# Minibinder substitutions against a Poribacteria adenylyltransferase

Target, a probable nicotinate-nucleotide adenylyltransferase from Poribacteria bacterium: MGGTFNPPHIAHLICAEEVYELFKFDKALFIPCARPPHKNNNEIIDANHRYNMTILATEDNPHFEVSRIELDRPGRSYTIETVKELKQLYGSDVEIYWIVGADAILEMPSWKNIDKLLEICSFIGINRPGYDISYANEKILKKIHIVDVTNVDISSSDIRQRIRQGKSIKYLVPSSVESYIYENGLYK

Starting minibinder, 93 residues: EREFGAGSDGDFFTVVFYIRDEKNKQKARMYLLMSYFKVLIKRLKRRGKDASEYEELLKKYRELYKKEDDKLKKLIPELKRVIEELEKEEEKN

Modelled complex:
Amino acid sequence: MGGTFNPPHIAHLICAEEVYELFKFDKALFIPCARPPHKNNNEIIDANHRYNMTILATEDNPHFEVSRIELDRPGRSYTIETVKELKQLYGSDVEIYWIVGADAILEMPSWKNIDKLLEICSFIGINRPGYDISYANEKILKKIHIVDVTNVDISSSDIRQRIRQGKSIKYLVPSSVESYIYENGLYK
Amino acid sequence: EREFGAGSDGDFFTVVFYIRDEKNKQKARMYLLMSYFKVLIKRLKRRGKDASEYEELLKKYRELYKKEDDKLKKLIPELKRVIEELEKEEEKN
């Protein structure tokens, strides 16, 4: 499943750029999800807004692309379906890599169909303070590229809270995203 | 039990990358092996064992990784064998 990007922010961009540089990837694909599976409150805005903001956040970077693959899919979106569609788009000879956080790595053994998913794509684990991934399942660790990135403590939830409180979000998001949020009255 | 992305947080971040070039695939594969080797070394040290030889090997492989894109094919099997030896040590102890 693709990312929420509600809104996209600077820490997202830093992480993607640094990972891109480590592995000489062809492209970094930002894939906004249509309906995040466990969002039960009122904080997920319309997918078209999230897509538009993600475009604005990435448009000046020639190796970042935004894909509508999950937005254009009817019904629920699953990662294995997204991987299959990406291989159809870019050729069966590509290797697909996904970013996950250190907390997700510790939970991956419990994911449904994890063995199949590891057969068809690879994962890049982002190392985070407070998580010791050496305790993770060995089967998972053999398949995950653990990387350190510049760790910037920015979250979409904190940005949304600042907006409700009338606080500045300057420099937490790209200026074009900030303008888009205000012009559309988002997150109030 | 869970599907990917069904975790506790409502703000899920992921980005997808792809590699087509075979030399770049080998670079990513070598990085994977070095990352896993580092975790195994950390586990060995947590058990109170001397890991200094493995730490020196990891440093050597990291230096070679930075310099030698064309030679990664030779380094990958070598590091796999080192990893297998370390895995056997962990199983015994």
């Amino acid at each position: 499943m693709g990312g929420t990007f509600n809104p996209p922010h600077i820490a997202h961009l830093i992480c993607a750029e640094e990972v891109y540089e480590l592995f000489k990837f062809d492209k970094a694909l930002f894939i906004p999800c249509a309906r995040p599976p466990h969002k039960n409150n009122n904080e997920i805005i319309d997918a078209n807004h999230r897509y538009n903001m993600t475009i604005l956040a990435t448009e000046d970077n020639p190796h970042f692309e935004v894909s509508r693959i999950e937005l254009d899919r009817p019904g629920r979106s699953y990662t294995i379906e997204t991987v299959k569609e990406l291989k159809q788009l870019y050729g069966s000879d590509v290797e697909i890599y996904w970013i996950v956080g250190a907390d997700a790595i510790l939970e991956m053994p419990s994911w449904k169909n994890i063995d199949k998913l590891l057969e068809i794509c690879s994962f890049i684990g982002i190392n985070r303070p407070g998580y010791d991934i050496s305790y993770a399942n060995e089967k998972i660790l053999k398949k995950i590229h653990i990387v350190d990135v510049t760790n910037v403590d920015i979250s979409s939830s904190d940005i949304r809270q600042r907006i409700r409180q009338g606080k500045s979000i300057k420099y937490l998001v790209p200026s074009s995203v900030e303008s888009y949020i205000y012009e559309n009255g988002l997150y109030k | 039990e869970r599907e990917f992305g069904a975790g506790s947080d409502g703000d899920f971040f992921t980005v997808v990358f792809y590699i087509r070039d075979e030399k770049n695939k080998q670079k990513a594969r070598m990085y994977l092996l070095m990352s896993y080797f580092k975790v195994l070394i950390k586990r060995l040290k947590r058990r109170g064992k001397d890991a200094s030889e493995y730490e020196e090997l990891l440093k050597k492989y990291r230096e070679l990784y930075k310099k030698e894109d064309d030679k990664l094919k030779k380094l990958i099997p070598e590091l796999k064998r080192v990893i297998e030896e370390l895995e056997k040590e962990e199983e015994k102890n």

The binder's strand, Val15 to Ile19, hydrogen bonds to target strands around Leu29 and Tyr97. The loop before it reaches target Phe5, His12 and Trp98, while the binder's first helix runs from target Phe23 past His145 to Tyr135. All structures and binding outcomes here are computational estimates, not measurements.

Substitutions are always in the binder, and each mutant builds on the running best, initially the starting design.

## 1. Glu1 and Leu32

Alanine in place of Glu1, with tyrosine in place of Leu32, probably leaves predicted binding about as tight. Position 1 has only glancing contacts to lose. Tyr32 keeps most of leucine's packing and hydrogen bonds to the backbone of target Lys142, without evident net benefit. Neither substitution is kept.

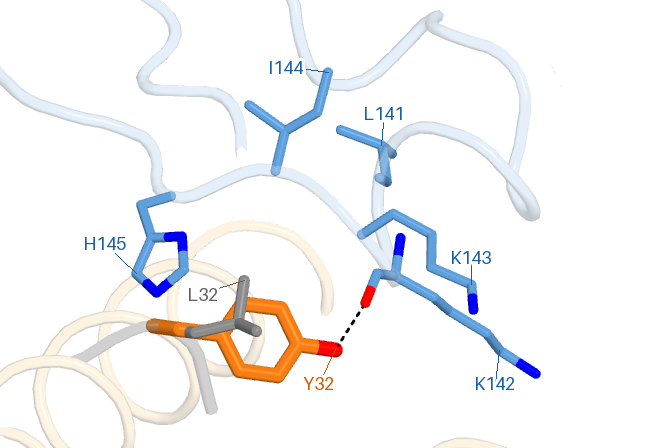
Tyrosine (orange) in place of Leu32 (gray), beside target Leu141 to His145 (blue). These views use one predicted model apiece and draw its polar contacts as dashes; the discussion ignores those that don't recur across predictions.

## 2. Val15 and Ala28

Isoleucine in place of Val15, phenylalanine in place of Ala28: predicted binding deteriorates sharply versus the running best. Position 15 loses its backbone hydrogen bond to target Ile99. Position 28 reaches more hydrophobic residues but loses its bond to target His145. Extra bulk at either site may displace the backbone. Both are dropped.

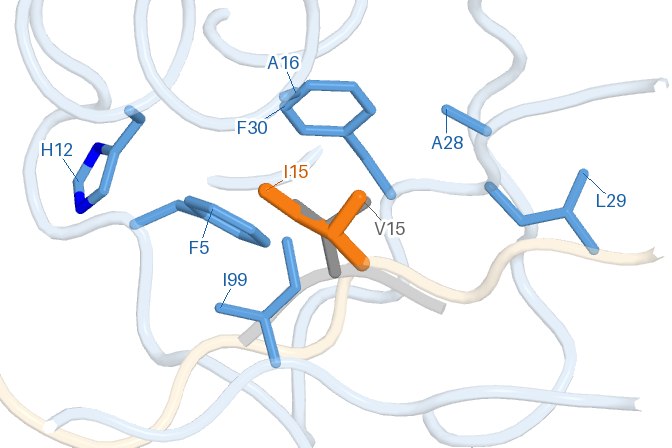
Isoleucine in place of Val15, near target Ala16, Phe30 and Ile99.

## 3. Thr14

Note: proline in place of Thr14 is expected to leave the complex about as stable. Packing moves from target Gly2 and Trp98 to Gly3 and Phe5, and a backbone hydrogen bond forms with target Ile31, apparently an even trade. Thr14 stays.

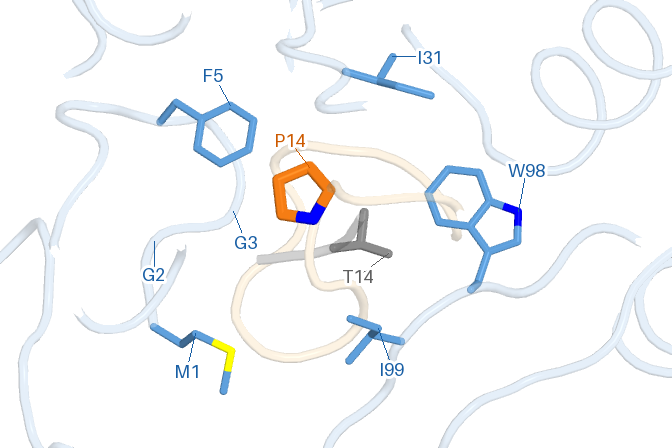
Proline in place of Thr14, near target Gly3, Phe5, Ile31 and Trp98.

## 4. Asn24 and Arg46

Note on tyrosine in place of Asn24 and asparagine in place of Arg46: modelled binding stays put. Tyr24 still rests against target Lys24 but lacks the hydrogen bond. The shorter Asn46 gives up a salt bridge to target Asp132 and hydrogen bonds to Ser134 and Tyr135, suggesting these links are dispensable. Neither is adopted.

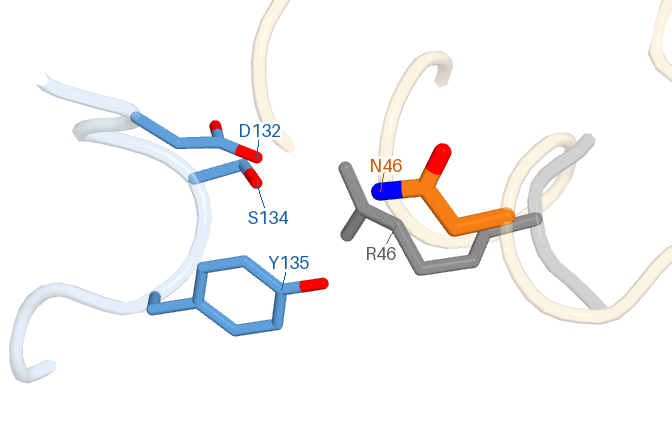
Asparagine in place of Arg46, near target Asp132, Ser134 and Tyr135.

## 5. Tyr31 and Leu32

Tryptophan in place of Tyr31, with lysine in place of Leu32, is predicted to leave the binder binding more tightly. The larger ring keeps target Phe23 and His145, trades Val147 for Leu22, and hydrogen bonds to the Ile146 backbone. Lysine's long side chain preserves packing along target Lys143 to His145. The indole's broad face and NH donor plausibly help, though neither substitution is isolated. Both enter the running best.

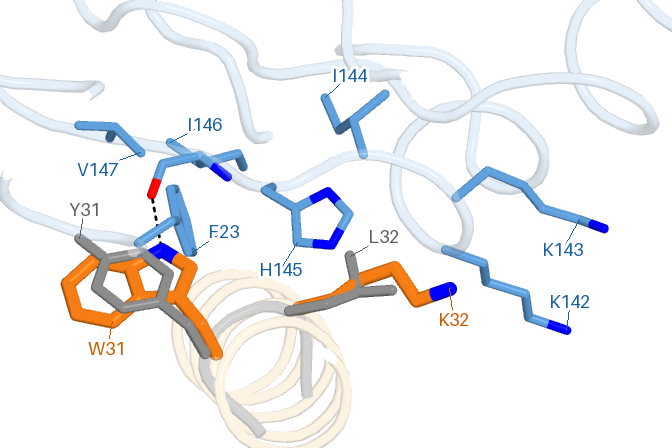
Tryptophan in place of Tyr31 and lysine in place of Leu32, near target Phe23 and Lys142 to Val147.

## 6. Arg20 and Lys25

Valine in place of Arg20, asparagine in place of Lys25: computed binding falls far below the running best. Previously, Arg20 forms a salt bridge with target Asp93, while Lys25 bonds to that residue's backbone and lies against target Glu95. Removing positive charge from this acidic patch may be costly, but the mutant cannot be placed reliably, so its contacts are unknown. It is discarded.

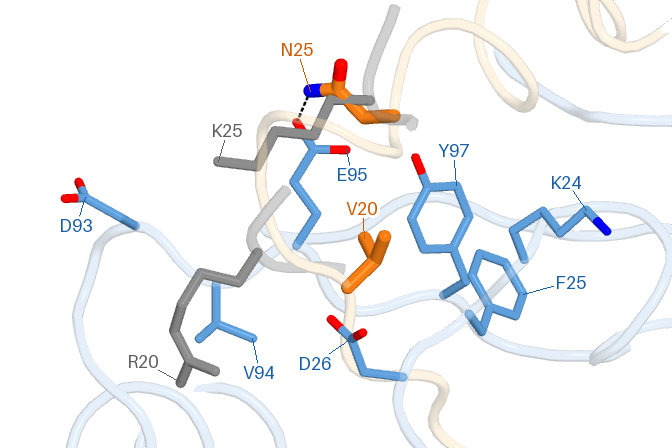
Valine in place of Arg20 and asparagine in place of Lys25, near target Asp26, Asp93 and Glu95.

## 7. Tyr18

Note: phenylalanine in place of Tyr18 is expected to leave binding essentially unchanged. The ring still meets target Lys27, Tyr90 and Val94 and adds Leu29, Leu86 and Ile96, so the hydroxyl appears unnecessary. Tyr18 remains.

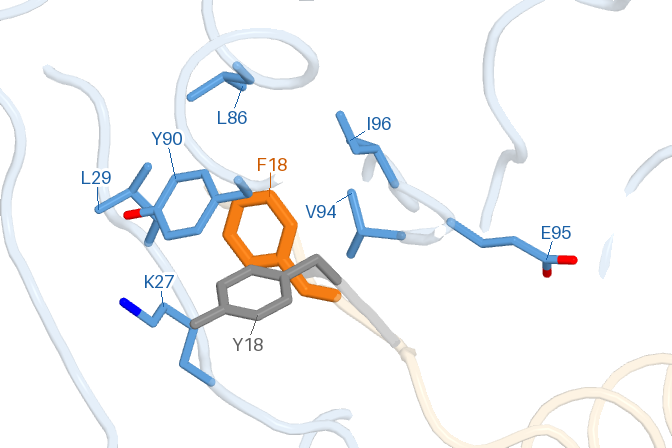
Phenylalanine in place of Tyr18, among target Lys27, Leu29, Tyr90 and Val94.

## 8. Thr14 and Lys32

Note on tyrosine in place of Thr14 and serine in place of Lys32: predicted binding drops steeply. Tyr14 leaves target Gly3 and Trp98 for Phe5 and His12. Ser32 hydrogen bonds to the target Ile144 backbone but loses packing against it and Lys143. Either bulk at 14 or lost reach at 32 could be responsible. Neither is kept.

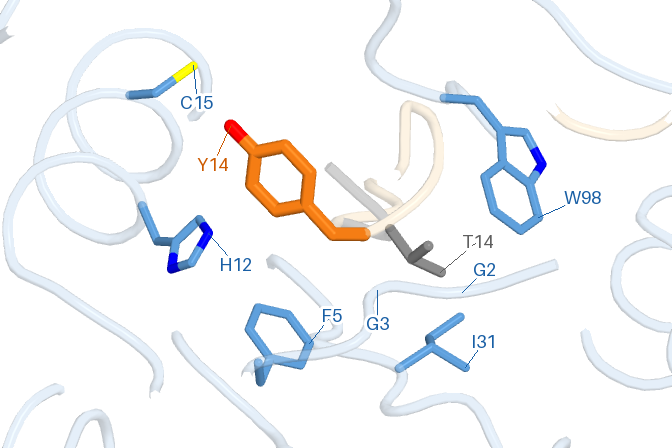
Tyrosine in place of Thr14, near target Phe5, His12, Ile31 and Trp98.

## 9. Gly7 and Phe13

Lysine in place of Gly7, with threonine in place of Phe13, probably leaves modelled binding just as tight. Lys7 only grazes the target, and position 13 moves from target His12 to Glu70, suggesting an adaptable loop. The running best stands.

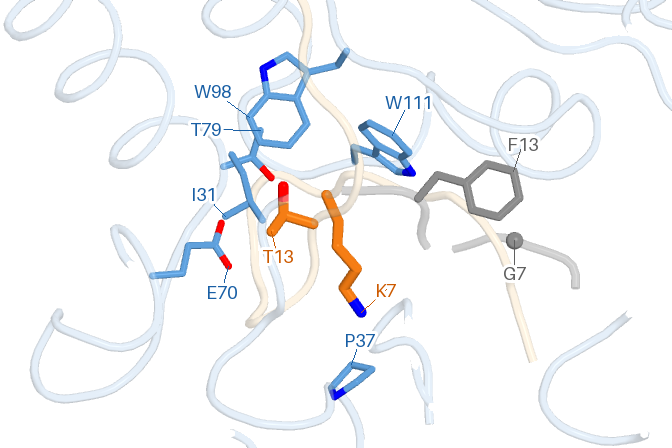
Lysine in place of Gly7 and threonine in place of Phe13, near target Pro37, Glu70 and Trp111, with the earlier binder overlaid on the new pose.

## 10. Thr14 and Phe17

Leucine in place of Thr14, isoleucine in place of Phe17: predicted binding deteriorates greatly. Leu14 switches its backbone pairing from target Ile31 to Ile99. Ile17 keeps target Phe25 and Ala28 but loses Ala16, Val19, Tyr20 and Ile99. An underfilled hydrophobic pocket is a likely cause, though Leu14 may contribute. Both are dropped.

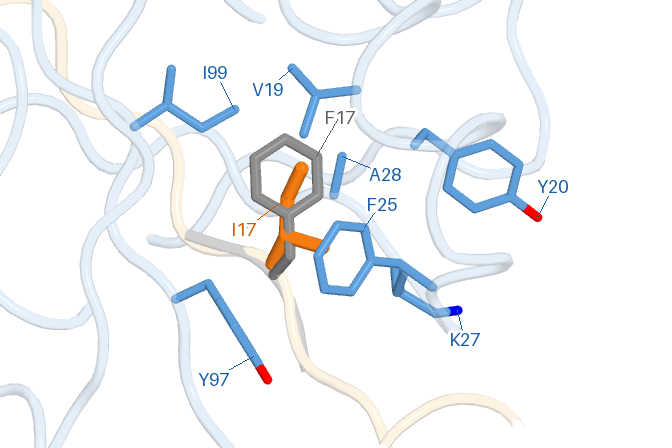
Isoleucine in place of Phe17, among target Val19, Tyr20, Phe25 and Ile99.

## 11. Tyr18 and Arg43

Note: arginine in place of Tyr18, with glutamate in place of Arg43, is expected to weaken the complex severely. No trustworthy pose emerges. In the running best, Tyr18 lies against target Lys27 and Arg43 pairs with target Glu138, so either substitution might bring like charges together. Neither carries forward.

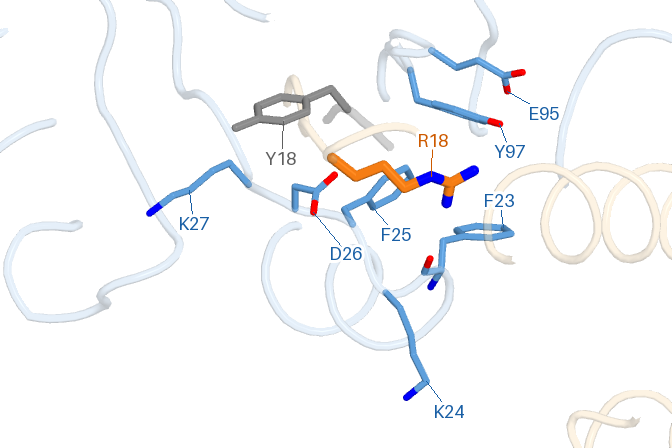
Arginine in place of Tyr18, superimposed on the earlier pose near target Asp26, Lys27 and Glu95.

## 12. Lys27

Note on arginine in place of Lys27: computed binding goes up. Lysine makes no lasting contact, and arginine merely brushes target Leu22 and Lys24, which hardly explains the gain. The effect may be indirect: binder Lys38 gains a salt bridge to target Asp148, and binder Tyr65 a hydrogen bond to the target Leu22 backbone. Arg27 joins the running best.

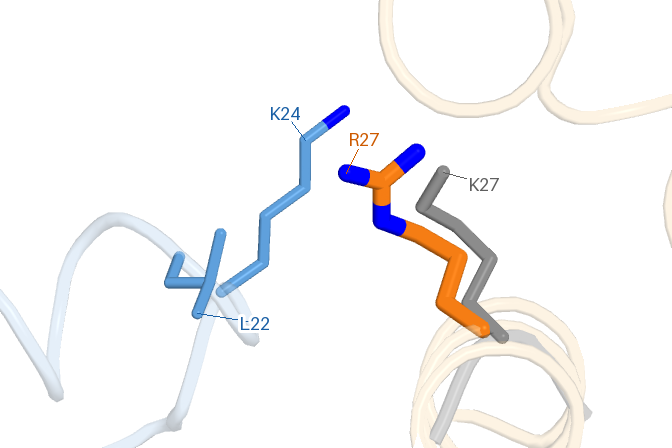
Arginine in place of Lys27, beside target Leu22 and Lys24.

## 13. Asp11 and Phe13

Glutamate in place of Asp11, with valine in place of Phe13, probably leaves predicted affinity much the same. The pose shifts: Glu11 forms a salt bridge with target Arg76, and position 13 leaves the pocket around target Phe5 and His12 for Thr79 and Trp98. The new contacts seem only to replace the old. Neither substitution is adopted.

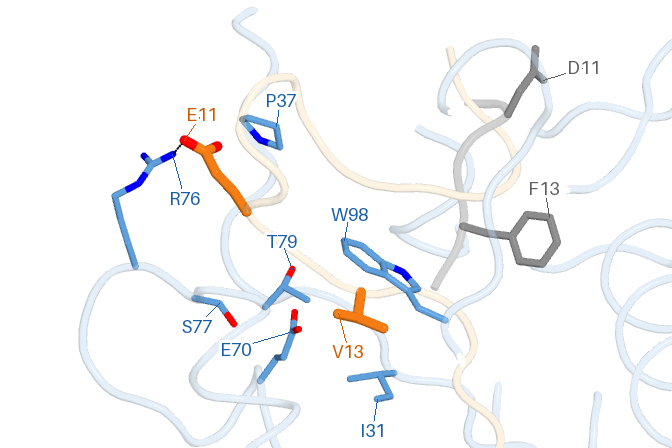
Glutamate in place of Asp11 and valine in place of Phe13, near target Glu70, Arg76 and Trp98, with the earlier binder overlaid on the new pose.

## 14. Phe4

Tyrosine in place of Phe4: modelled binding holds steady versus the running best. Phenylalanine nestles among target Trp98, Val100, Trp111 and Phe123, whereas tyrosine finds no stable partner. That packing apparently adds little. Phe4 stays.

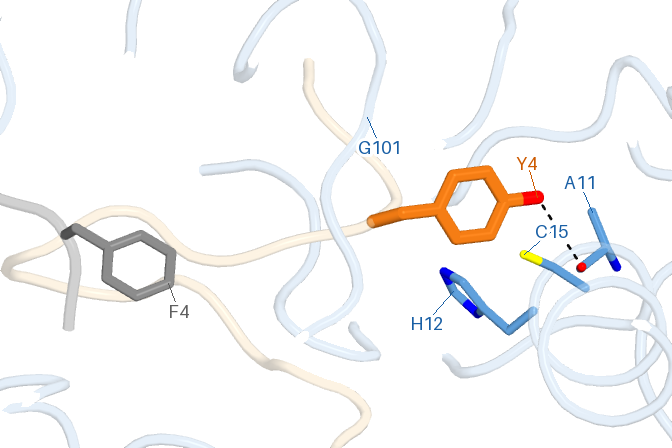
Tyrosine in place of Phe4, with target His12, Cys15 and Gly101 and the earlier binder overlaid on the new pose.

## 15. Ala6 and Arg27

Note: proline in place of Ala6, with lysine in place of Arg27, is expected to weaken the complex. Pro6 gains packing against target Trp98, but position 27 loses its light contacts, and the bridge from binder Lys38 to target Asp148 disappears. This mirrors mutant 12 and points to the reversion, without clearing proline. Both are dropped.

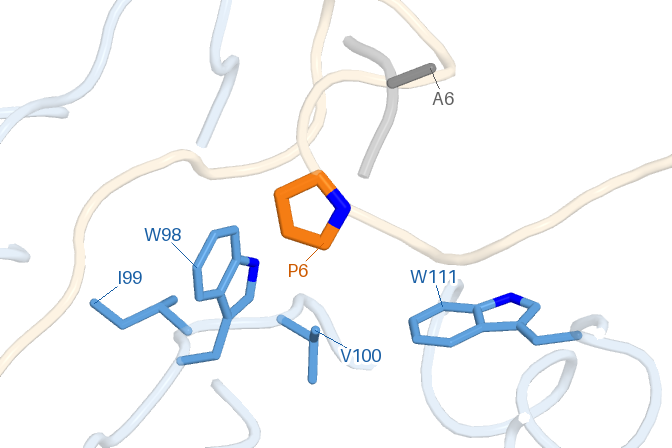
Proline in place of Ala6, near target Trp98 and Trp111, with the earlier binder overlaid on the new pose.

## 16. Val16 and Ile19

Note on alanine in place of Val16 and valine in place of Ile19: predicted binding goes up. Both keep their backbone hydrogen bonds. Binder Ala16 retains target Trp98 but loses Ile31, and binder Val19 still meets target Phe25 and Tyr97. Binder Tyr18 gains a backbone bond to target Lys27, so smaller side chains may let the strand settle better, though their separate effects are unknown. Both are kept.

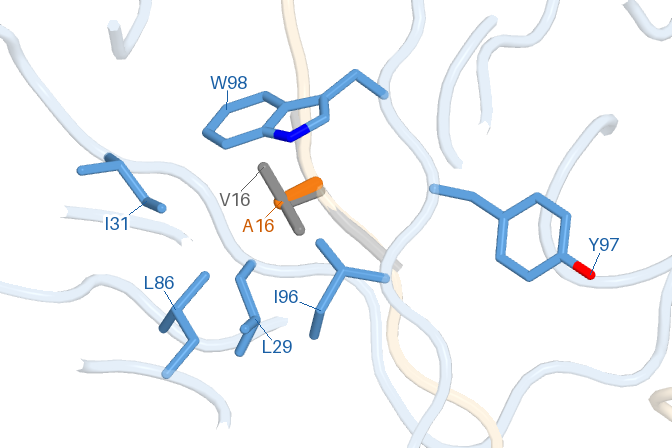
Alanine in place of Val16, near target Leu29, Ile31 and Trp98.

## What the target wants

Mutant 16 is the overall best, with predicted binding far stronger than at the start. It carries Ala16, Val19, Arg27, Trp31 and Lys32.

Final sequence: EREFGAGSDGDFFTVAFYVRDEKNKQRARMWKLMSYFKVLIKRLKRRGKDASEYEELLKKYRELYKKEDDKLKKLIPELKRVIEELEKEEEKN

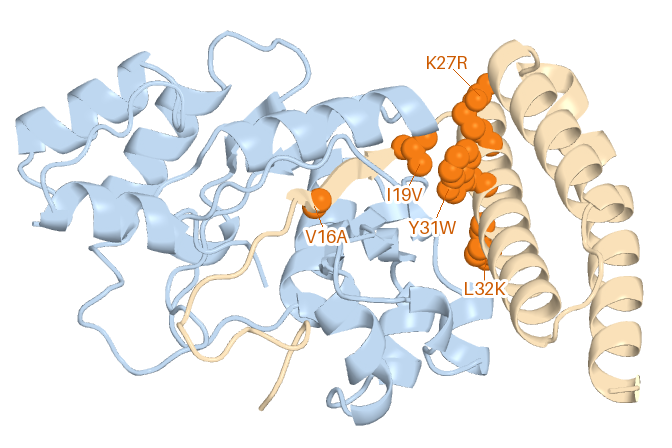
The final complex, with the target pale blue, the binder pale orange and the substituted side chains as orange spheres.

The predictions favor a binder strand that pairs closely with the target's strands. It has compact side chains at 15, 16 and 19, phenylalanine at 17 to fill the hydrophobic pocket, and an aromatic ring at 18. Along the helix they favor arginine at 27, alanine at 28, tryptophan at 31 and a side chain at 32 long enough to pack. Positive residues at binder positions 20, 25 and 43 suit target Asp93, Glu95 and Glu138. Apart from Arg27 and the tolerance for either ring at 18, these preferences are inferred from paired substitutions.

Binder positions 4, 13, 24 and 46 tolerate the changes tried despite losing contacts. The predictions argue against combinations that enlarge 15 and 28, put a bulky residue at 14 while shrinking 17 or 32, strip positive charge from 20 and 25, or set like charges against the target at 18 and 43.